# Minibinder variants against large ribosomal subunit protein bL21

The target is large ribosomal subunit protein bL21 from Planctomycetota.

Target sequence: MYAVIEDSGTQIKVAEGDTIRIDPRELPEDAKSLTFDRVVFMGEGVTAKVGAPYVEGASVEAEILEEGRAEKIEVVKFKRRKTYRRRRGHRQPYVEVKITKIAG

Starting binder: GPGVEVELKNGREIIVRIKVKDPEEAKALIEKLLRVYGIEEITIEISPIKDEKGEDWFKHVIRAKDPKALKNFYYENKEKFALILITLQ

Folding the sequences together gives this model.
């Protein structure tokens, strides 16, 4: 059984037990879980529920595993009059969650 | 790739190329999805195709009563449409 959720302007296909990384957000102090209520699709095959745009009453619950930053990437910039490289790493922040329940 | 390709042909038809064993199941899901979005009088023609590795895909040519409505559906929804079709794999 699958769901497709919409989060931060993107669509993500999930199943129970999946681990995903999502954009950082404000979370209640000591939050342990998240609920995604923008569910575009849930189920499997032709019997699945399809939203236009969202399936009413559907939700996806997830456990917060960590708030972290991705591994460094090298960012290279060139200026028109001379070339130099900026070698400072950039680490994209994220929230990592485990999908625990798909309901609706 | 993900085993699904979606394109708009001539601003009038949606072409779905999908790697599945059952192209009729894909047709049924496509019809259901388009009907949920209010697309009427849908026809879908299926033909077999193969990828570079010789694996079986199917080409679904989708037409509707109102090609402008189908075109608007494509531009508004093609990414979630493709993700939904991936669930058939």

All structures and outcomes here are computed predictions, with no experiment behind them.

## Contacts along both helices

Trial 1 is Leu33Pro + Lys80Asp. Binder Leu33, in helix 1, grazes target Val50, while Lys80, in helix 2, rests against target Val40. The pair is predicted to be harmful, and the binder cannot be placed reliably. Proline may disrupt its helix, and aspartate lacks lysine's long nonpolar stem, but their effects cannot be separated.

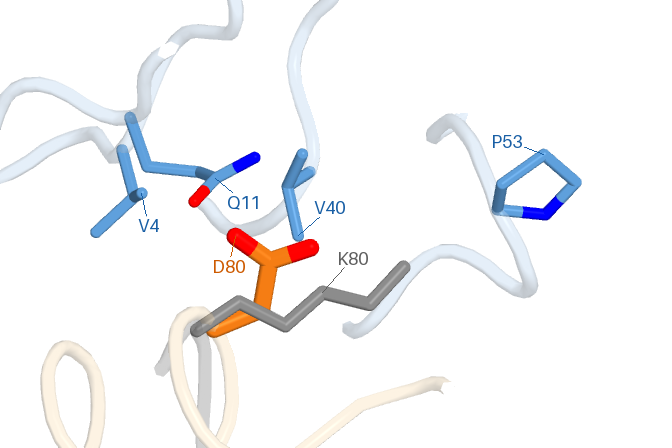
Lys80Asp overlaid on the earlier pose near target Val4, Gln11 and Val40, with the old side chain gray, the new one orange and target residues blue. Each close-up shows one of several predicted models, with close polar atoms joined by dashes; the discussion ignores those that don't recur across predictions.

Trial 2 is Tyr37Met + Thr87Val. Binder Tyr37 hydrogen-bonds to the backbone of target Gly51 and lies against target Ala52; binder Thr87 sits among target Tyr2, Lys13 and Phe41. This combination is predicted to be harmful, with an uncertain binding arrangement. Each swap removes a hydroxyl, and either could be responsible.

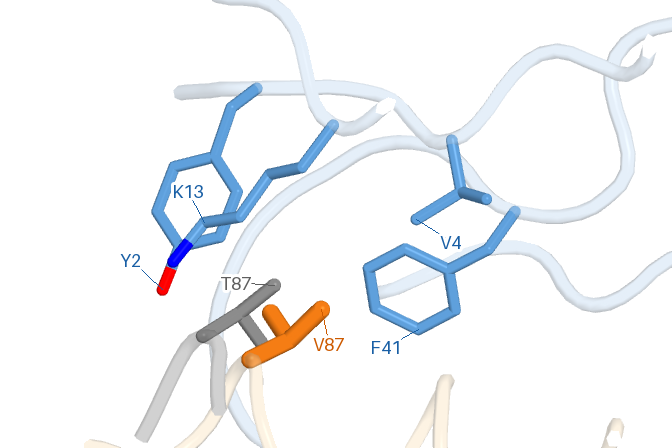
Thr87Val beside target Tyr2, Lys13 and Phe41.

Trial 3, Tyr37Lys, changes only the tyrosine that meets target Gly51 and Ala52. The swap is predicted to be harmful. No dependable contacts emerge, though a flexible, charged chain is plausibly a poor substitute for a ring holding a hydroxyl near the target backbone.

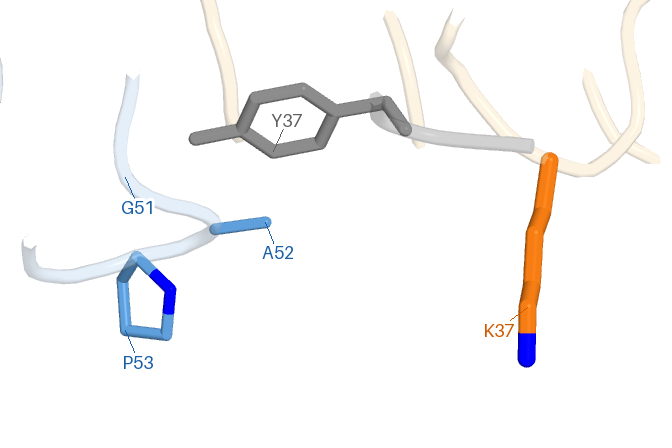
Tyr37Lys overlaid on the earlier pose, with target Gly51, Ala52 and Pro53.

Trial 4 makes Leu29His in helix 1, where leucine lightly touches target Phe41, Gly45 and Val46. Histidine is predicted to be harmful here. The complex is poorly defined, perhaps because a polar ring suits this nonpolar patch less well.

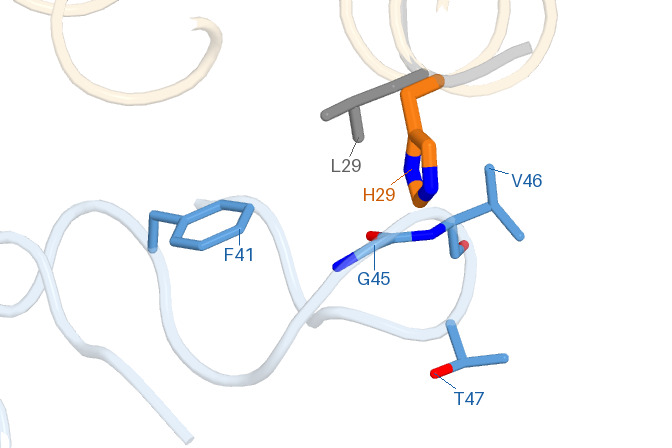
Leu29His overlaid on the earlier pose, with target Phe41, Gly45 and Val46.

## Helix 1 opposite target Val50

Trial 5, Val36Leu, enlarges a binder side chain that sits against target Val50. It is predicted to be harmful, so the starting design remains the current lead. The new contacts are uncertain, but there may be too little room for leucine.

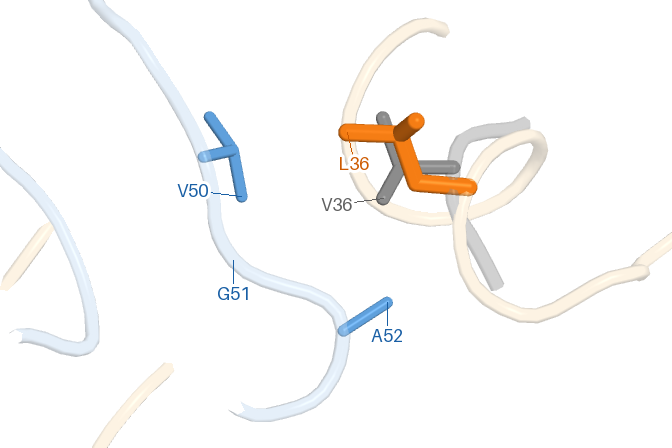
Val36Leu beside target Val50, Gly51 and Ala52.

Trial 6 is Val36Ala + Glu52Lys, shrinking the same valine opposite target Val50 and reversing the charge of a binder loop residue with no lasting target contact. Together they are predicted to be helpful, and both enter the current lead. Binder Ala36 just brushes target Ala52, while binder Lys52 finds no steady partner. A smaller residue at 36 may let the helix settle against the target, which fits the leucine result, but neither swap is tested alone.

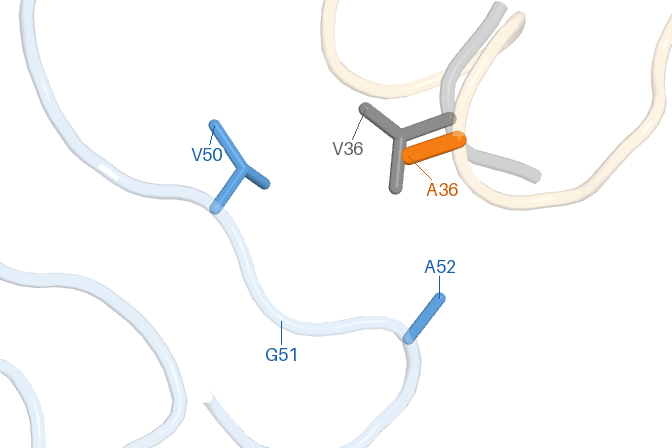
Val36Ala beside target Val50, Gly51 and Ala52.

## Target Phe41 and the nearby loops

Trial 7 combines Glu25Ala + Ile84Ala. Binder Glu25, in helix 1, skims target Gly45 and Val46, and Ile84, in helix 2, presses against target Phe41. The pair is predicted to be very harmful and yields no trustworthy placement. Lost hydrophobic cover for the phenylalanine is a plausible cause, although the glutamate may matter too.

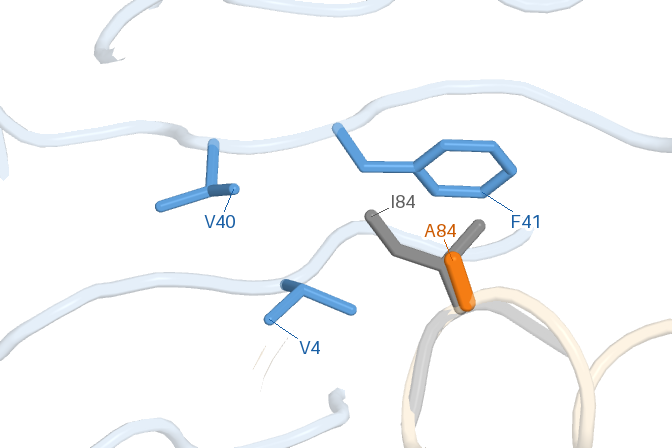
Ile84Ala overlaid on the earlier pose, with target Val4, Val40 and Phe41.

Trial 8, Tyr37Phe, removes only the hydroxyl from a ring that lies against target Ala52. This is predicted to be strongly harmful, and the binder's position becomes unclear. The hydroxyl appears important, yet its bond to target Gly51 is not seen in the current lead, so the contacts do not fully explain the loss.

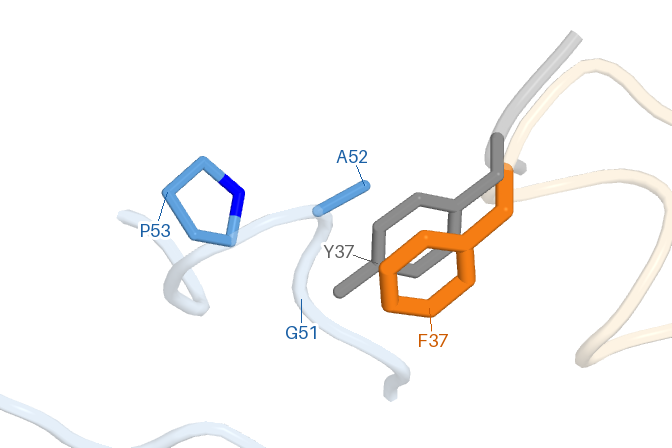
Tyr37Phe beside target Gly51, Ala52 and Pro53.

## Helix 2 along the target strands

Trial 9 is Ile86Glu, at a binder position that leans on target Lys13. The swap is predicted to be very helpful and joins the current lead. Glu86 now forms a salt bridge with that lysine. Isoleucine offers only nonpolar contact, so pairing with the positive charge likely accounts for the gain.

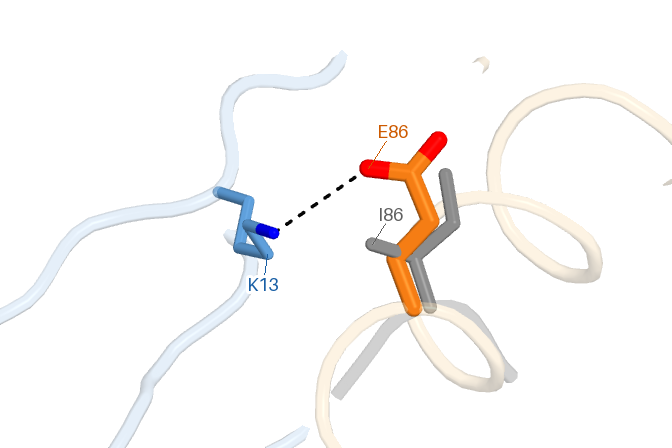
Ile86Glu beside target Lys13.

Trial 10, Leu83Ala, trims a binder leucine nestled against target Val4 and Gln11. Alanine is predicted to be very harmful. It hardly reaches either residue, the Glu86 salt bridge disappears, and binder Thr87 and Lys32 lose their packing with target Tyr2 and Val50, respectively. A new salt bridge from binder Lys80 to target Glu6 does not compensate. The leucine's bulk probably helps seat the whole binder.

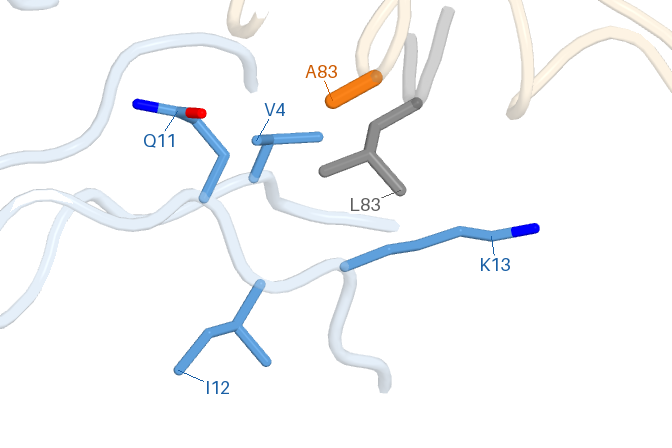
Leu83Ala beside target Val4, Gln11 and Lys13.

## Helix 1 from target Gly45 to Pro53

Trial 11, Glu25Phe, puts an aromatic ring where binder glutamate skims target Gly45 and Val46. The change is predicted to be strongly harmful, leaving no well-defined complex. Such faint contacts do not explain so large an effect, though the position may prefer a polar side chain.

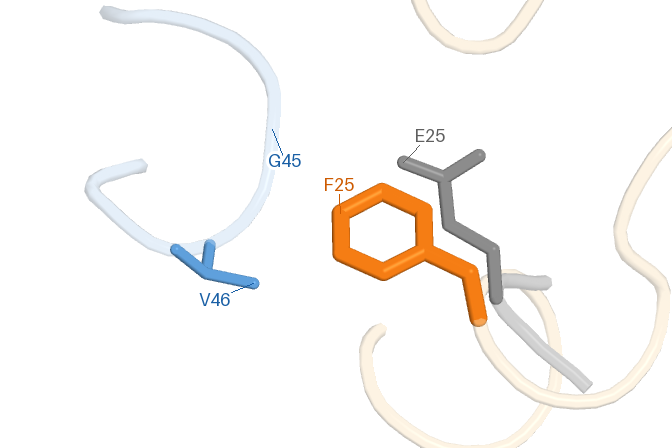
Glu25Phe beside target Gly45 and Val46.

Trial 12, Tyr37Arg, replaces the binder ring resting on target Ala52. Arginine is predicted to be harmful. It makes only glancing contact with target Gly51, Ala52 and Pro53, and binder Ala28 loses its packing against target Val46. Like lysine, it may be too flexible to stand in for tyrosine.

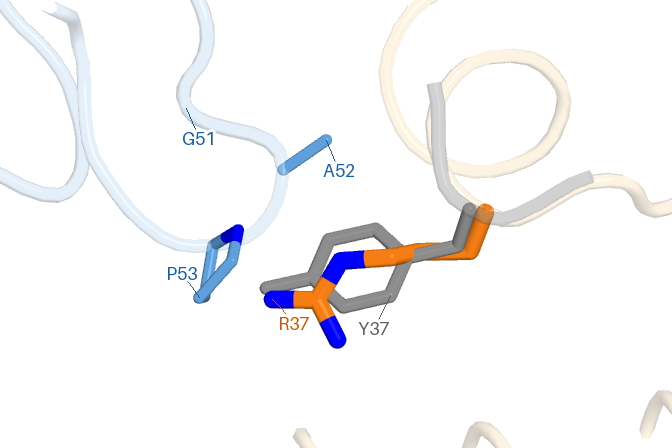
Tyr37Arg beside target Gly51, Ala52 and Pro53.

Trial 13 is Leu33Val, shortening a side chain that, in the current lead, sits against target Val50. This swap is predicted to be helpful and is carried forward. Val33 keeps the contact, binder Ala36 now meets the same valine, and binder Glu86 adds packing to its salt bridge with target Lys13. A smaller nonpolar residue may allow a closer fit without the backbone disruption expected from proline.

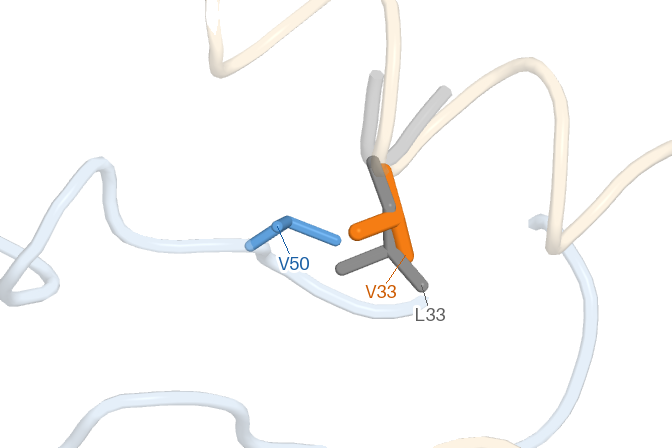
Leu33Val beside target Val50.

## The end of helix 2 and binder Tyr37

Trial 14 makes Thr87Ile, where binder threonine meets target Tyr2, Lys13 and Phe41. It is predicted to be very harmful. Isoleucine keeps those neighbours, but binder Glu86 loses its packing against the lysine. The site may prefer a small, polar side chain, which would also fit the paired valine swap in trial 2.

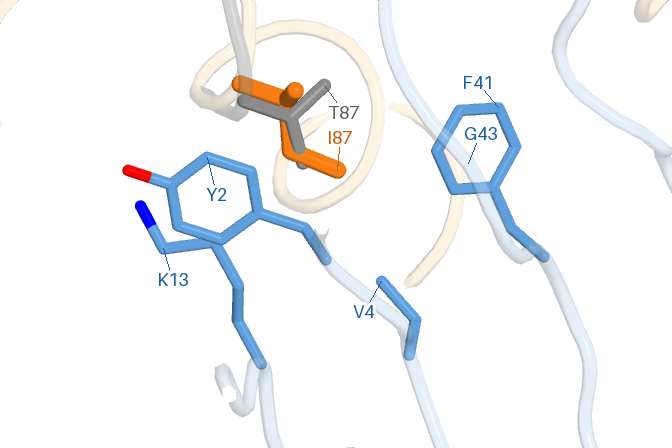
Thr87Ile among target Tyr2, Val4, Lys13 and Phe41.

Trial 15 is Tyr37Glu + Leu88Ala. In the current lead, Tyr37 touches target Ala52 and again hydrogen-bonds to the target Gly51 backbone, while Leu88 grazes target Gly45. The two together are predicted to be strongly harmful. Binder Glu37 holds no steady contact, and Ala88 settles against target Phe41. Binder Ala36 trades target Val50 for Ala52, and binder Glu86 loses its hold on target Lys13, salt bridge included. New packing from binder Glu25 to target Gly45 and binder Thr87 to target Val4 also suggests a shifted binder, which either swap could cause.

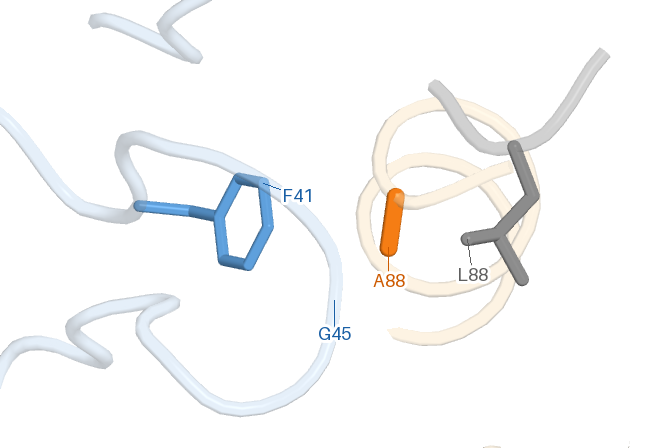
Leu88Ala beside target Phe41 and Gly45.

Trial 16 is Tyr37Phe + Gln89Arg, changing the tyrosine at target Gly51 and Ala52 along with the binder's last residue, which has no lasting target contact. This pair is predicted to be very harmful. Phe37 still meets target Ala52 but cannot make the hydrogen bond, Arg89 gains no stable partner, and binder Glu86 loses packing with target Lys13. Given trial 8, the missing hydroxyl is the likelier cause.

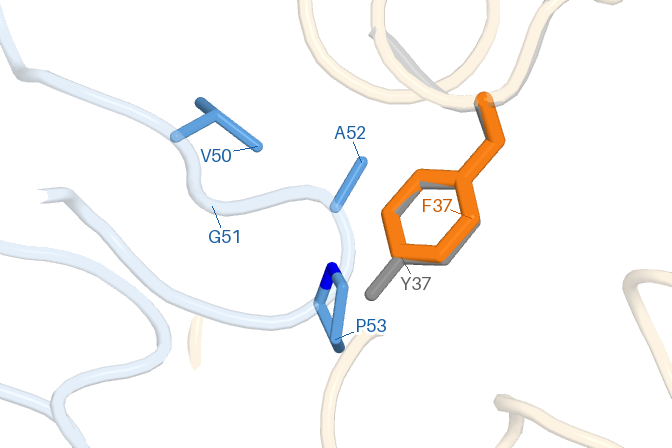
Tyr37Phe with target Val50, Gly51, Ala52 and Pro53.

## The whole interface

The best design is the lead from trial 13, carrying Leu33Val + Val36Ala + Glu52Lys + Ile86Glu. Together these swaps are predicted to be very helpful relative to the start, and the interface is modelled with confidence.

Final binder: GPGVEVELKNGREIIVRIKVKDPEEAKALIEKVLRAYGIEEITIEISPIKDKKGEDWFKHVIRAKDPKALKNFYYENKEKFALILETLQ

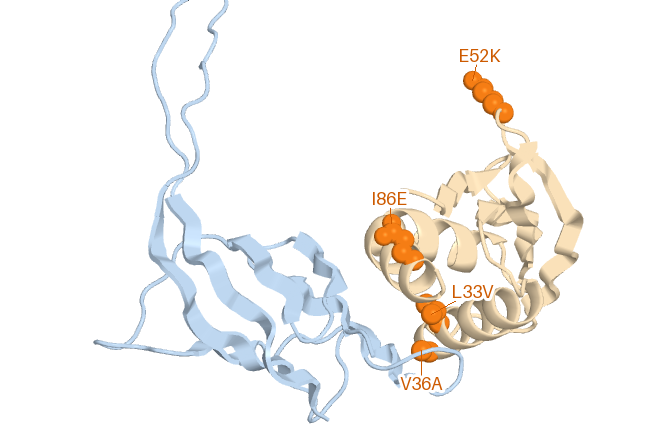
The final complex, with the target pale blue, the binder pale orange and side chains that differ from the start as orange spheres.

On helix 1, the predictions favor small nonpolar residues facing target Val50: valine at 33 and probably alanine at 36. Tyrosine at 37 outperforms every replacement tried, likely because it offers both a ring to target Ala52 and a hydroxyl to the target Gly51 backbone. Binder Ala28 against target Val46, and binder Lys32 hydrogen-bonding to the backbone of target Val46 and Ala48, complete this face, though neither is varied.

On helix 2, the predictions favor glutamate at 86 to pair with target Lys13, a bulky leucine at 83 against target Val4 and Gln11, and threonine at 87 among target Tyr2, Lys13 and Phe41. Binder Lys80 and Ile84 cover target Val40 and Phe41, but the case for keeping them rests on paired swaps.

In the binder, the predictions argue against replacing Tyr37, trimming Leu83, adding bulk at 36 or 87, and placing histidine at 29 or phenylalanine at 25.